A phenylalanine in a loop of the target, a polyhydroxyalkanoic acid system protein from Planctomycetales, lay against two helices of an 88-residue minibinder. All structures and binding outcomes described here came from computation, not from the bench.

Target sequence: MPSFNVQVPHSLGQDAAKARMDSFLETMEKKYKDQISDMDGSWSDNILNFSFNTFGIKIDGKMTVAEDNVQMDGELPFAAMMFKGKIASGIQEALEKALA

Starting binder: SKKEEFIRRIKELLKRTPPDDEYLGVMHLAILALDEVLENSDKDWEREWRELRRQLQEFINRSPPEKQERYQRFLNRAERIFEEAKNS

In silico complex, binder last:
Amino acid sequence: MPSFNVQVPHSLGQDAAKARMDSFLETMEKKYKDQISDMDGSWSDNILNFSFNTFGIKIDGKMTVAEDNVQMDGELPFAAMMFKGKIASGIQEALEKALA
Amino acid sequence: SKKEEFIRRIKELLKRTPPDDEYLGVMHLAILALDEVLENSDKDWEREWRELRRQLQEFINRSPPEKQERYQRFLNRAERIFEEAKNS
């Protein structure tokens, strides 16, 4: 299955960035309520594993929160592969805002 | 602003055209990703839309032939919104 990766630097430190990532998932679920559902997230140390449903498909991903950056790894349906760059750019902007 | 009008109207189009198959859903996702960039950056919205439109046209051309007219109608509506916002 195709995947994408986004890395966003921050100067918050790990604990503050973790709190921002909880808020980020809630914000995205609200903003995109017409397109995604069943957003769920669980922490394992500094990794936030998340999942949601869209297009009738369950999408899984994770955010790895470090002291000076957050890295997001996610999966895309094959059909979305040609838009990987556009999708990653959108996520980059949203994460940059969340970590600012 | 013209950019804000485009974003507002394109979101309304997405809402009126709920994704009920994977290809339409992918087109929704690509447009939502663009909206996210435009809301959070100073990128040239006219240039960004034209680039995405070209990619969406290529995507439609590779989709199942029996559904291409439906996807093309969706893209044409989005393009009309762009032109009207640009010329408002």
């Amino acid at each position: 299955m195709p995947s994408f990766n986004v890395q966003v630097p921050h100067s918050l430190g790990q604990d503050a960035a973790k709190a921002r990532m909880d808020s980020f998932l809630e914000t995205m679920e609200k903003k995109y309520k017409d397109q995604i559902s069943d957003m769920d997230g669980s922490w394992s140390d500094n990794i936030l594993n998340f999942s949601f449903n869209t297009f009738g498909i369950k999408i899984d991903g994770k955010m790895t929160v470090a002291e000076d950056n957050v890295q997001m790894d996610g999966e895309l349906p094959f059909a979305a592969m040609m838009f990987k760059g556009k999708i990653a750019s959108g996520i980059q902007e949203a994460l940059e805002k969340a970590l600012a | 602003s013209k950019k804000e009008e485009f974003i507002r109207r394109i979101k309304e189009l997405l809402k009126r055209t709920p994704p009920d198959d994977e290809y339409l859903g992918v087109m929704h996702l690509a447009i939502l990703a663009l909206d996210e960039v435009l809301e959070n950056s100073d990128k040239d919205w006219e240039r960004e839309w034209r680039e995405l439109r070209r990619q969406l046209q290529e995507f439609i051309n590779r989709s199942p032939p029996e559904k291409q007219e439906r996807y093309q109608r969706f893209l044409n509506r989005a393009e009309r919104i762009f032109e009207e916002a640009k010329n408002s």

That residue was the target's Phe83. The binder's second helix ran past it and on toward the target's Tyr32 and Gly90, while the third helix met it alongside the target's Met82 and Lys86. Each mutant carried one change and was compared with the incumbent, the best design up to that point.

Introducing a change of glycine 25 to methionine into the binder's second helix left its predicted affinity about the same. Glycine had only grazed the target's Phe55, whereas methionine rested against the ring. Although a flexible, nonpolar chain is a natural partner for an aromatic residue, the fuller contact brought no clear benefit, and the starting design remained the incumbent.

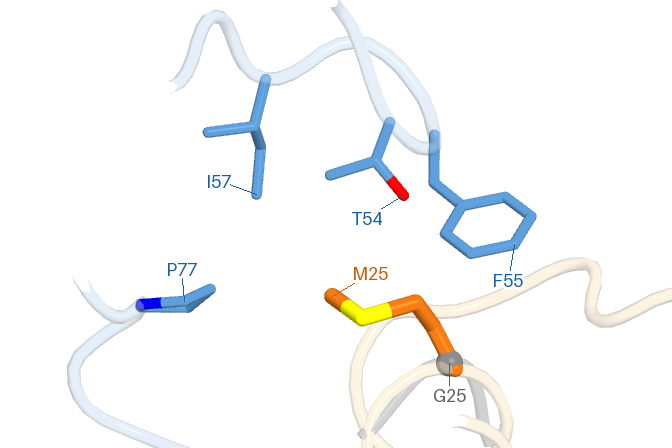
Glycine 25 to methionine near the target's Thr54, Phe55, Ile57 and Pro77, with the old residue in gray, the new one in orange and target residues in blue. The close-ups each come from a single predicted structure, whose polar contacts are dashed; a bond that most other predictions lack is treated as absent in the text.

After leucine 56 was changed to valine in the third helix, the modelled interface was plausibly as stable as before. Both side chains touched the target's Phe83, and the binder's Gln55 additionally reached the target's Lys86. A shorter hydrophobic residue apparently sufficed here, but it was not adopted.

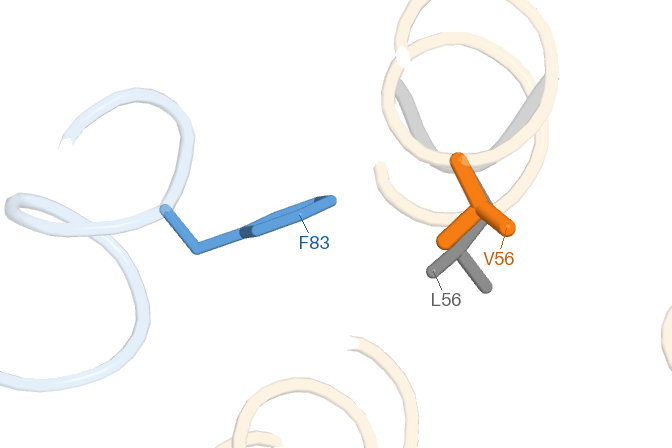
Leucine 56 to valine beside the target's Phe83.

The mutant taking asparagine 40 to serine, at the end of the second helix, had a computed affinity similar to the incumbent's. Serine kept asparagine's contact with the target's Glu93, and the binder's Gln55 gained a hydrogen bond to the target's Lys86. In this background either small polar residue seemed adequate, and Asn40 stayed.

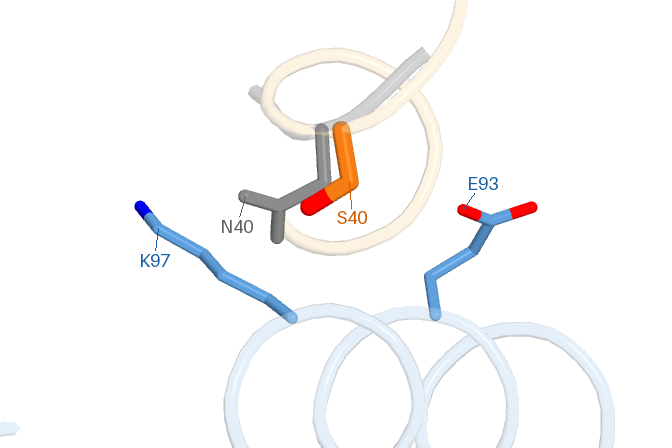
Asparagine 40 to serine near the target's Glu93 and Lys97.

Changing leucine 52 to methionine in the third helix made the predicted hold neither tighter nor looser. Methionine, similarly sized and also nonpolar, lay against the target's Phe83 and Lys86 just as leucine had. The binder's Glu48 gained a salt bridge to Lys86, while its Val37 lost touch with the target's Glu93. The incumbent stood.

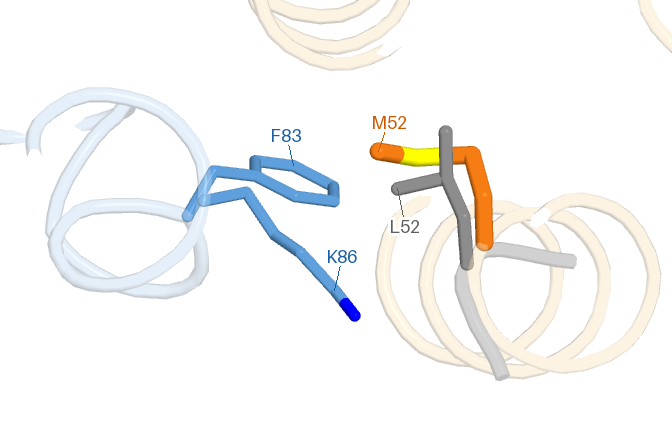
Leucine 52 to methionine beside the target's Phe83 and Lys86.

As a result of changing glutamate 36 to methionine in the second helix, predicted affinity increased. Glutamate had formed a salt bridge with the target's Lys31 and a hydrogen bond with Tyr32, while lying against Gly90 and Ala94. Methionine gave up those polar bonds and settled among the target's Met28, Tyr32, Gly90 and Ile91. This largely nonpolar hollow probably suited a hydrophobic chain better than a carboxylate, which is costly to strip of water. Among other shifts, the binder's Asp35 took over the hydrogen bonding to Tyr32. This mutant became the incumbent.

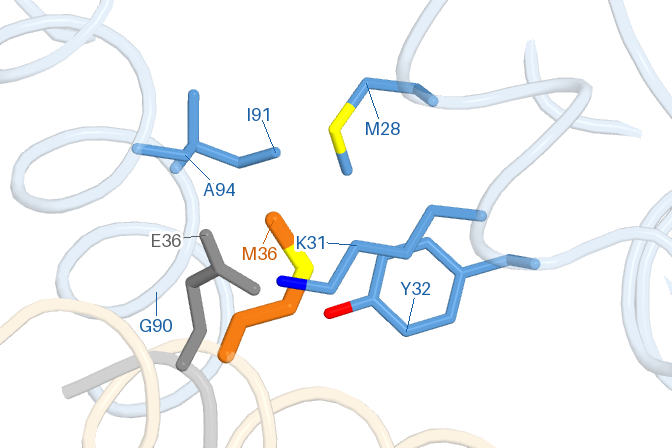
Glutamate 36 to methionine among the target's Met28, Lys31, Tyr32, Gly90, Ile91 and Ala94.

Introducing a change of valine 37 to isoleucine, next along the helix, left the expected affinity essentially unchanged. Valine had touched the target's Ser89, and the longer isoleucine also reached Lys86 and Gly90. Wider contact along this fairly polar stretch seemed to be worth little, so Val37 stayed.

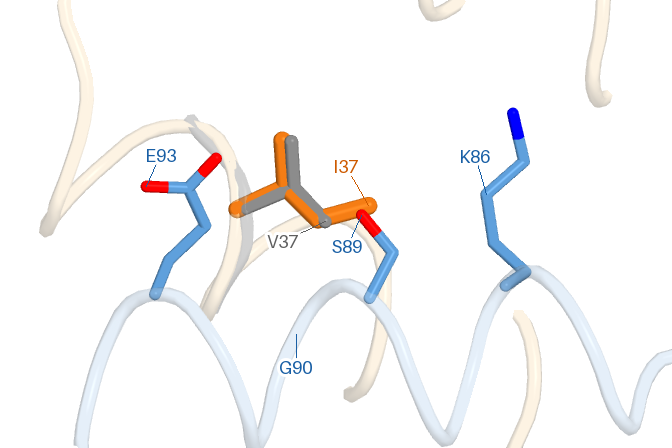
Valine 37 to isoleucine near the target's Lys86, Ser89, Gly90 and Glu93.

With aspartate 35 changed to methionine in the second helix, the predicted interface was plausibly no more or less stable. Aspartate's hydrogen bond to the target's Tyr32 disappeared, and methionine found no lasting partner. The binder's Glu39 bonded to Tyr32 instead, which may have offset the loss. The incumbent was kept.

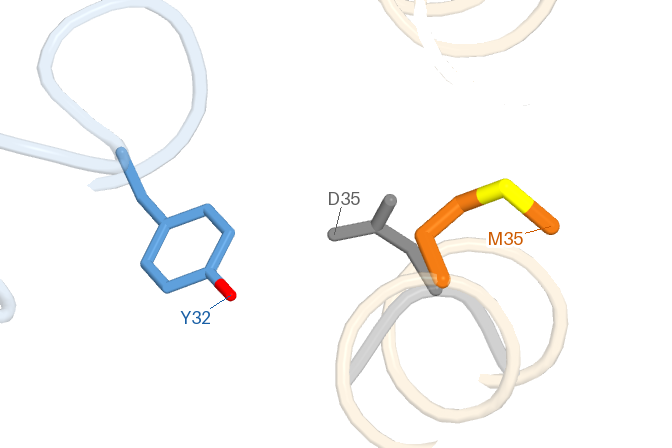
Aspartate 35 to methionine near the target's Tyr32.

For the mutant taking glutamate 39 to lysine, late in the second helix, modelled affinity was comparable to the incumbent's. Reversing the charge removed a salt bridge to the target's Lys31 but preserved a backbone hydrogen bond to Lys97. The binder's Lys11 also gained a hydrogen bond to the backbone of Lys31. The salt bridge thus appeared dispensable, as those open to water often are, though Glu39 was retained.

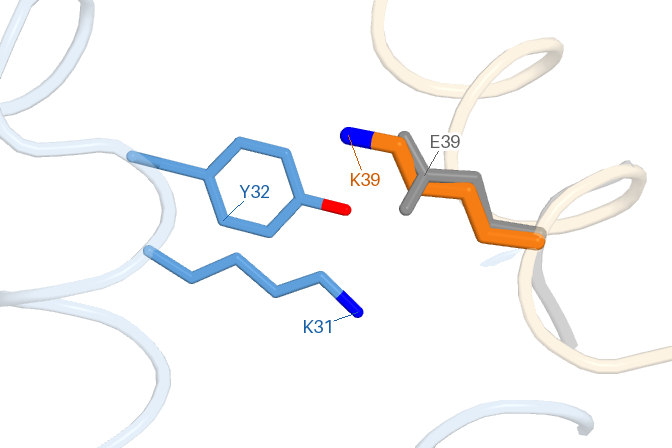
Glutamate 39 to lysine near the target's Lys31 and Tyr32.

Changing asparagine 40 to threonine loosened the binder's predicted hold. In the incumbent, asparagine now reached the target's Ala94 and Lys97 as well as Glu93, whereas threonine met only Glu93. The hydrogen bonds from the binder's Asp35 and Glu39 to the target's Tyr32 and Lys97 were also lost. Serine had been tolerated when asparagine touched only Glu93, so there may now have been more to lose, or threonine's branching may have fitted the helix end poorly. The change was dropped.

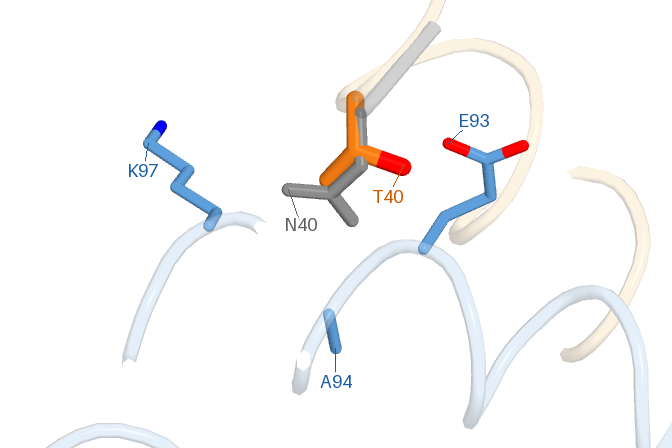
Asparagine 40 to threonine near the target's Glu93, Ala94 and Lys97.

As a result of changing methionine 36 to glutamine, computed affinity fell sharply. Glutamine hydrogen bonded to the target's Lys31 and Tyr32 and still touched Gly90, but it lost methionine's contacts with Met28 and Ile91. The binder's Glu39, Asn40 and Ser41 each shed an interaction too. Since glutamine is uncharged yet behaved much like the original glutamate, the likely problem was polarity itself, with hydrogen bonds a poor substitute for filling the hollow. Met36 stayed.

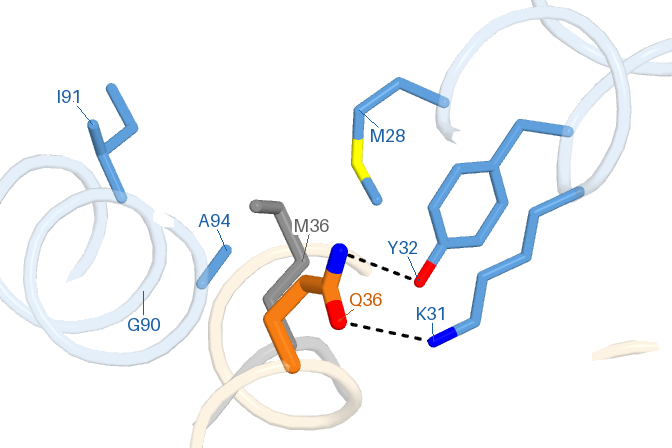
Methionine 36 to glutamine among the target's Met28, Lys31, Tyr32, Gly90, Ile91 and Ala94.

Introducing a change of alanine 30 to phenylalanine into the second helix greatly decreased the predicted affinity. Alanine had sat against the target's Phe83, and the new ring touched Ala80 and Ile87 as well. However, the binder's Leu52 and Leu56 both lost Phe83. The bulky ring probably crowded the space where the two helices jointly held that residue, and the incumbent kept its alanine.

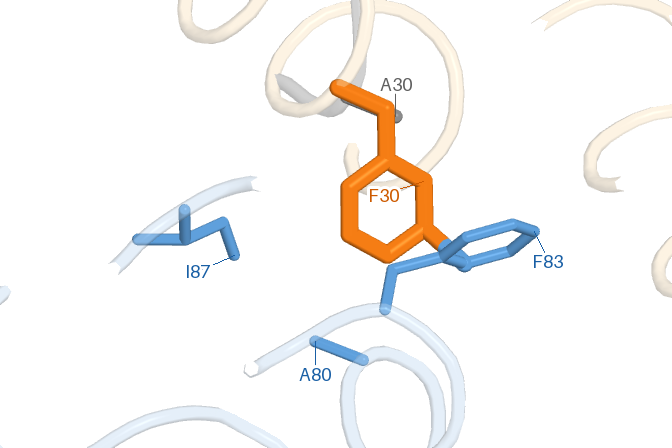
Alanine 30 to phenylalanine beside the target's Ala80, Phe83 and Ile87.

After histidine 28 was changed to glutamine in the second helix, the modelled interface was plausibly more stable. Both residues lay against the target's Phe55, and nothing shifted elsewhere, so the contacts did not explain the gain. A flexible amide may simply have fitted beside that ring more comfortably than a rigid imidazole. This mutant, carrying Gln28 and Met36, became the incumbent.

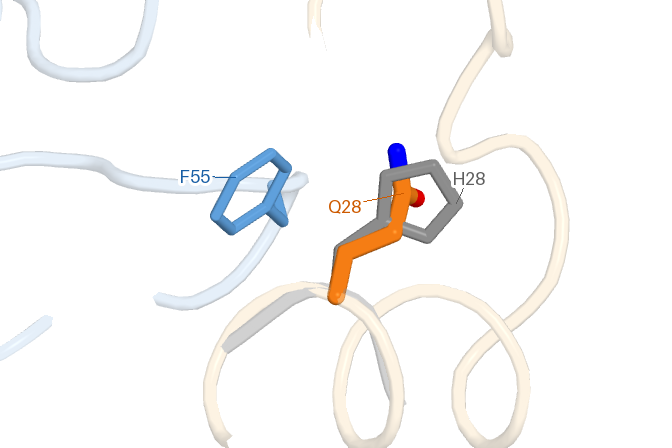
Histidine 28 to glutamine beside the target's Phe55.

The mutant taking lysine 11 to leucine, in the first helix, roughly matched the incumbent in predicted affinity. Lysine's long chain had leaned on the target's Tyr32, while leucine merely brushed Gln35. That contact with the tyrosine seemed to contribute little, and the change was not carried forward.

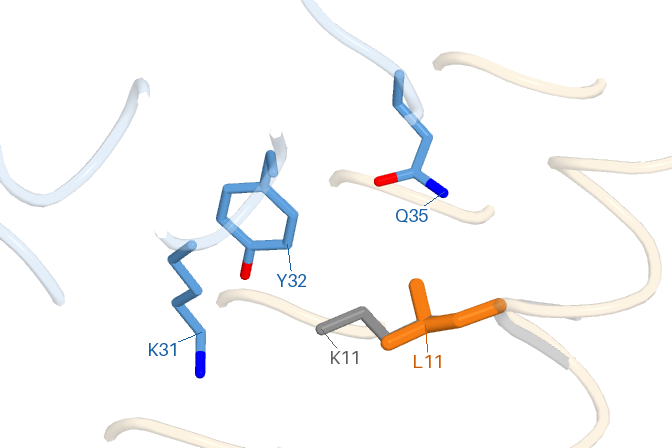
Lysine 11 to leucine near the target's Lys31, Tyr32 and Gln35.

Changing phenylalanine 59 to isoleucine in the third helix gave a looser computed hold. The aromatic ring had spanned the target's Met82 and Phe83, but isoleucine reached only Phe83. The binder's Tyr23 newly touched the target's Ala79, and its Gln55 bonded to the backbone of Met82, without making up the difference. A broad ring was probably needed to cover both hydrophobic loop residues, and Phe59 stayed.

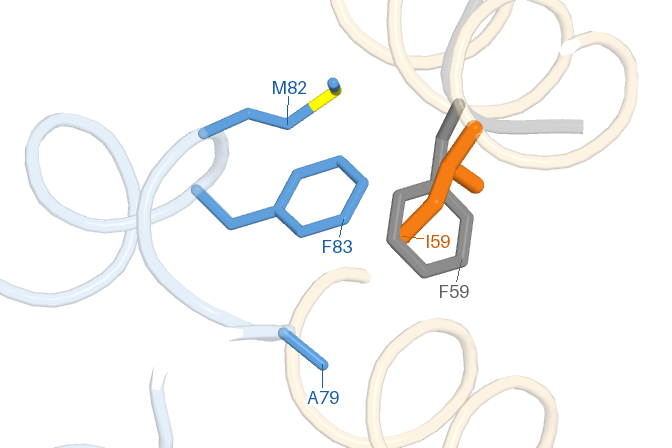
Phenylalanine 59 to isoleucine near the target's Ala79, Met82 and Phe83.

As a result of changing methionine 36 to leucine, predicted affinity held about steady. Leucine kept the contacts with the target's Met28, Tyr32, Gly90 and Ile91, and added Ala94. Taken with glutamate and glutamine, this suggested that the hollow called for a hydrophobic chain of about this size, not for methionine in particular. The incumbent remained.

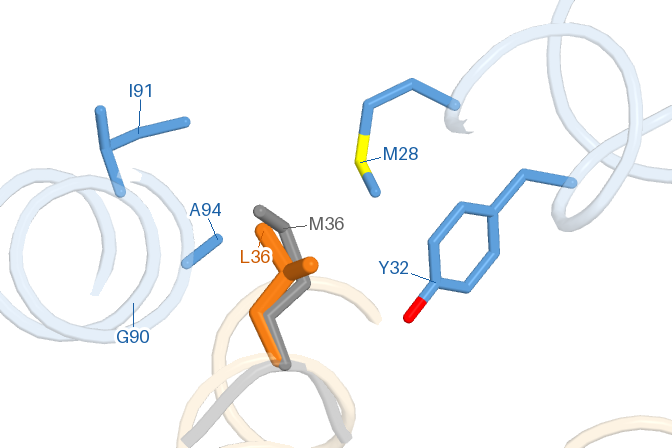
Methionine 36 to leucine among the target's Met28, Tyr32, Gly90, Ile91 and Ala94.

Introducing a change of valine 37 to glutamine left the modelled affinity much as it was. Glutamine traded valine's contact with the target's Ser89 for a hydrogen bond to Lys86, while the binder's Lys43 lost a salt bridge to the target's Glu93. With isoleucine also tolerated, this position appeared to accept polar and nonpolar residues alike. Val37 was kept.

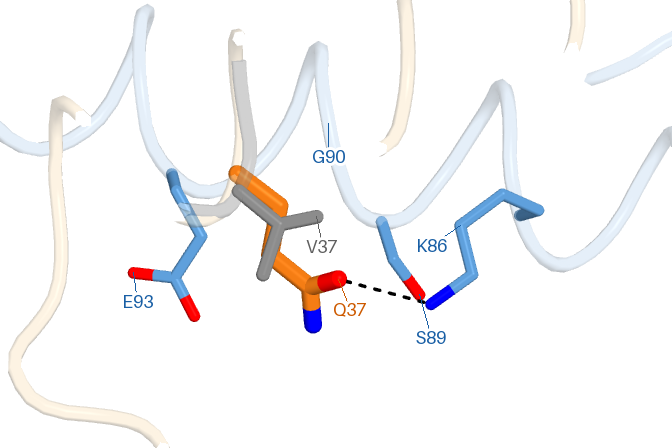
Valine 37 to glutamine near the target's Lys86, Ser89, Gly90 and Glu93.

The best design overall therefore carried two changes, glutamate 36 to methionine and histidine 28 to glutamine. It was predicted to bind far better than the starting design, with a confidently modelled interface.

Final binder: SKKEEFIRRIKELLKRTPPDDEYLGVMQLAILALDMVLENSDKDWEREWRELRRQLQEFINRSPPEKQERYQRFLNRAERIFEEAKNS

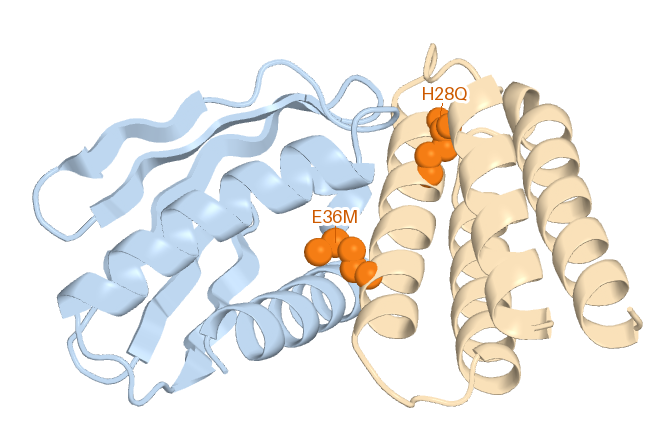
The whole final complex, with the target in pale blue, the binder in pale orange and the side chains that differ from the start as orange spheres.

For this target, the predictions favored a binder that fitted its nonpolar patches closely. Binder position 36 did best with methionine or leucine, reaching the target's Met28 and Ile91. Around the target's Phe83, the preferred arrangement was a small residue at binder position 30, aliphatic chains at 52 and 56, and an aromatic ring at 59 that also covered the target's Met82. Glutamine was favored over histidine at position 28, beside the target's Phe55, and asparagine over threonine at 40. The binder's Val26, Leu29, Leu32 and Ala33 lined the interface too, but went untested.

The changes tried at binder positions 11, 25, 35, 37 and 39 made little predicted difference, even when they added contacts or removed polar bonds. What the predictions argued against was a polar residue at 36, bulk at 30, branching at 40 and giving up the ring at 59.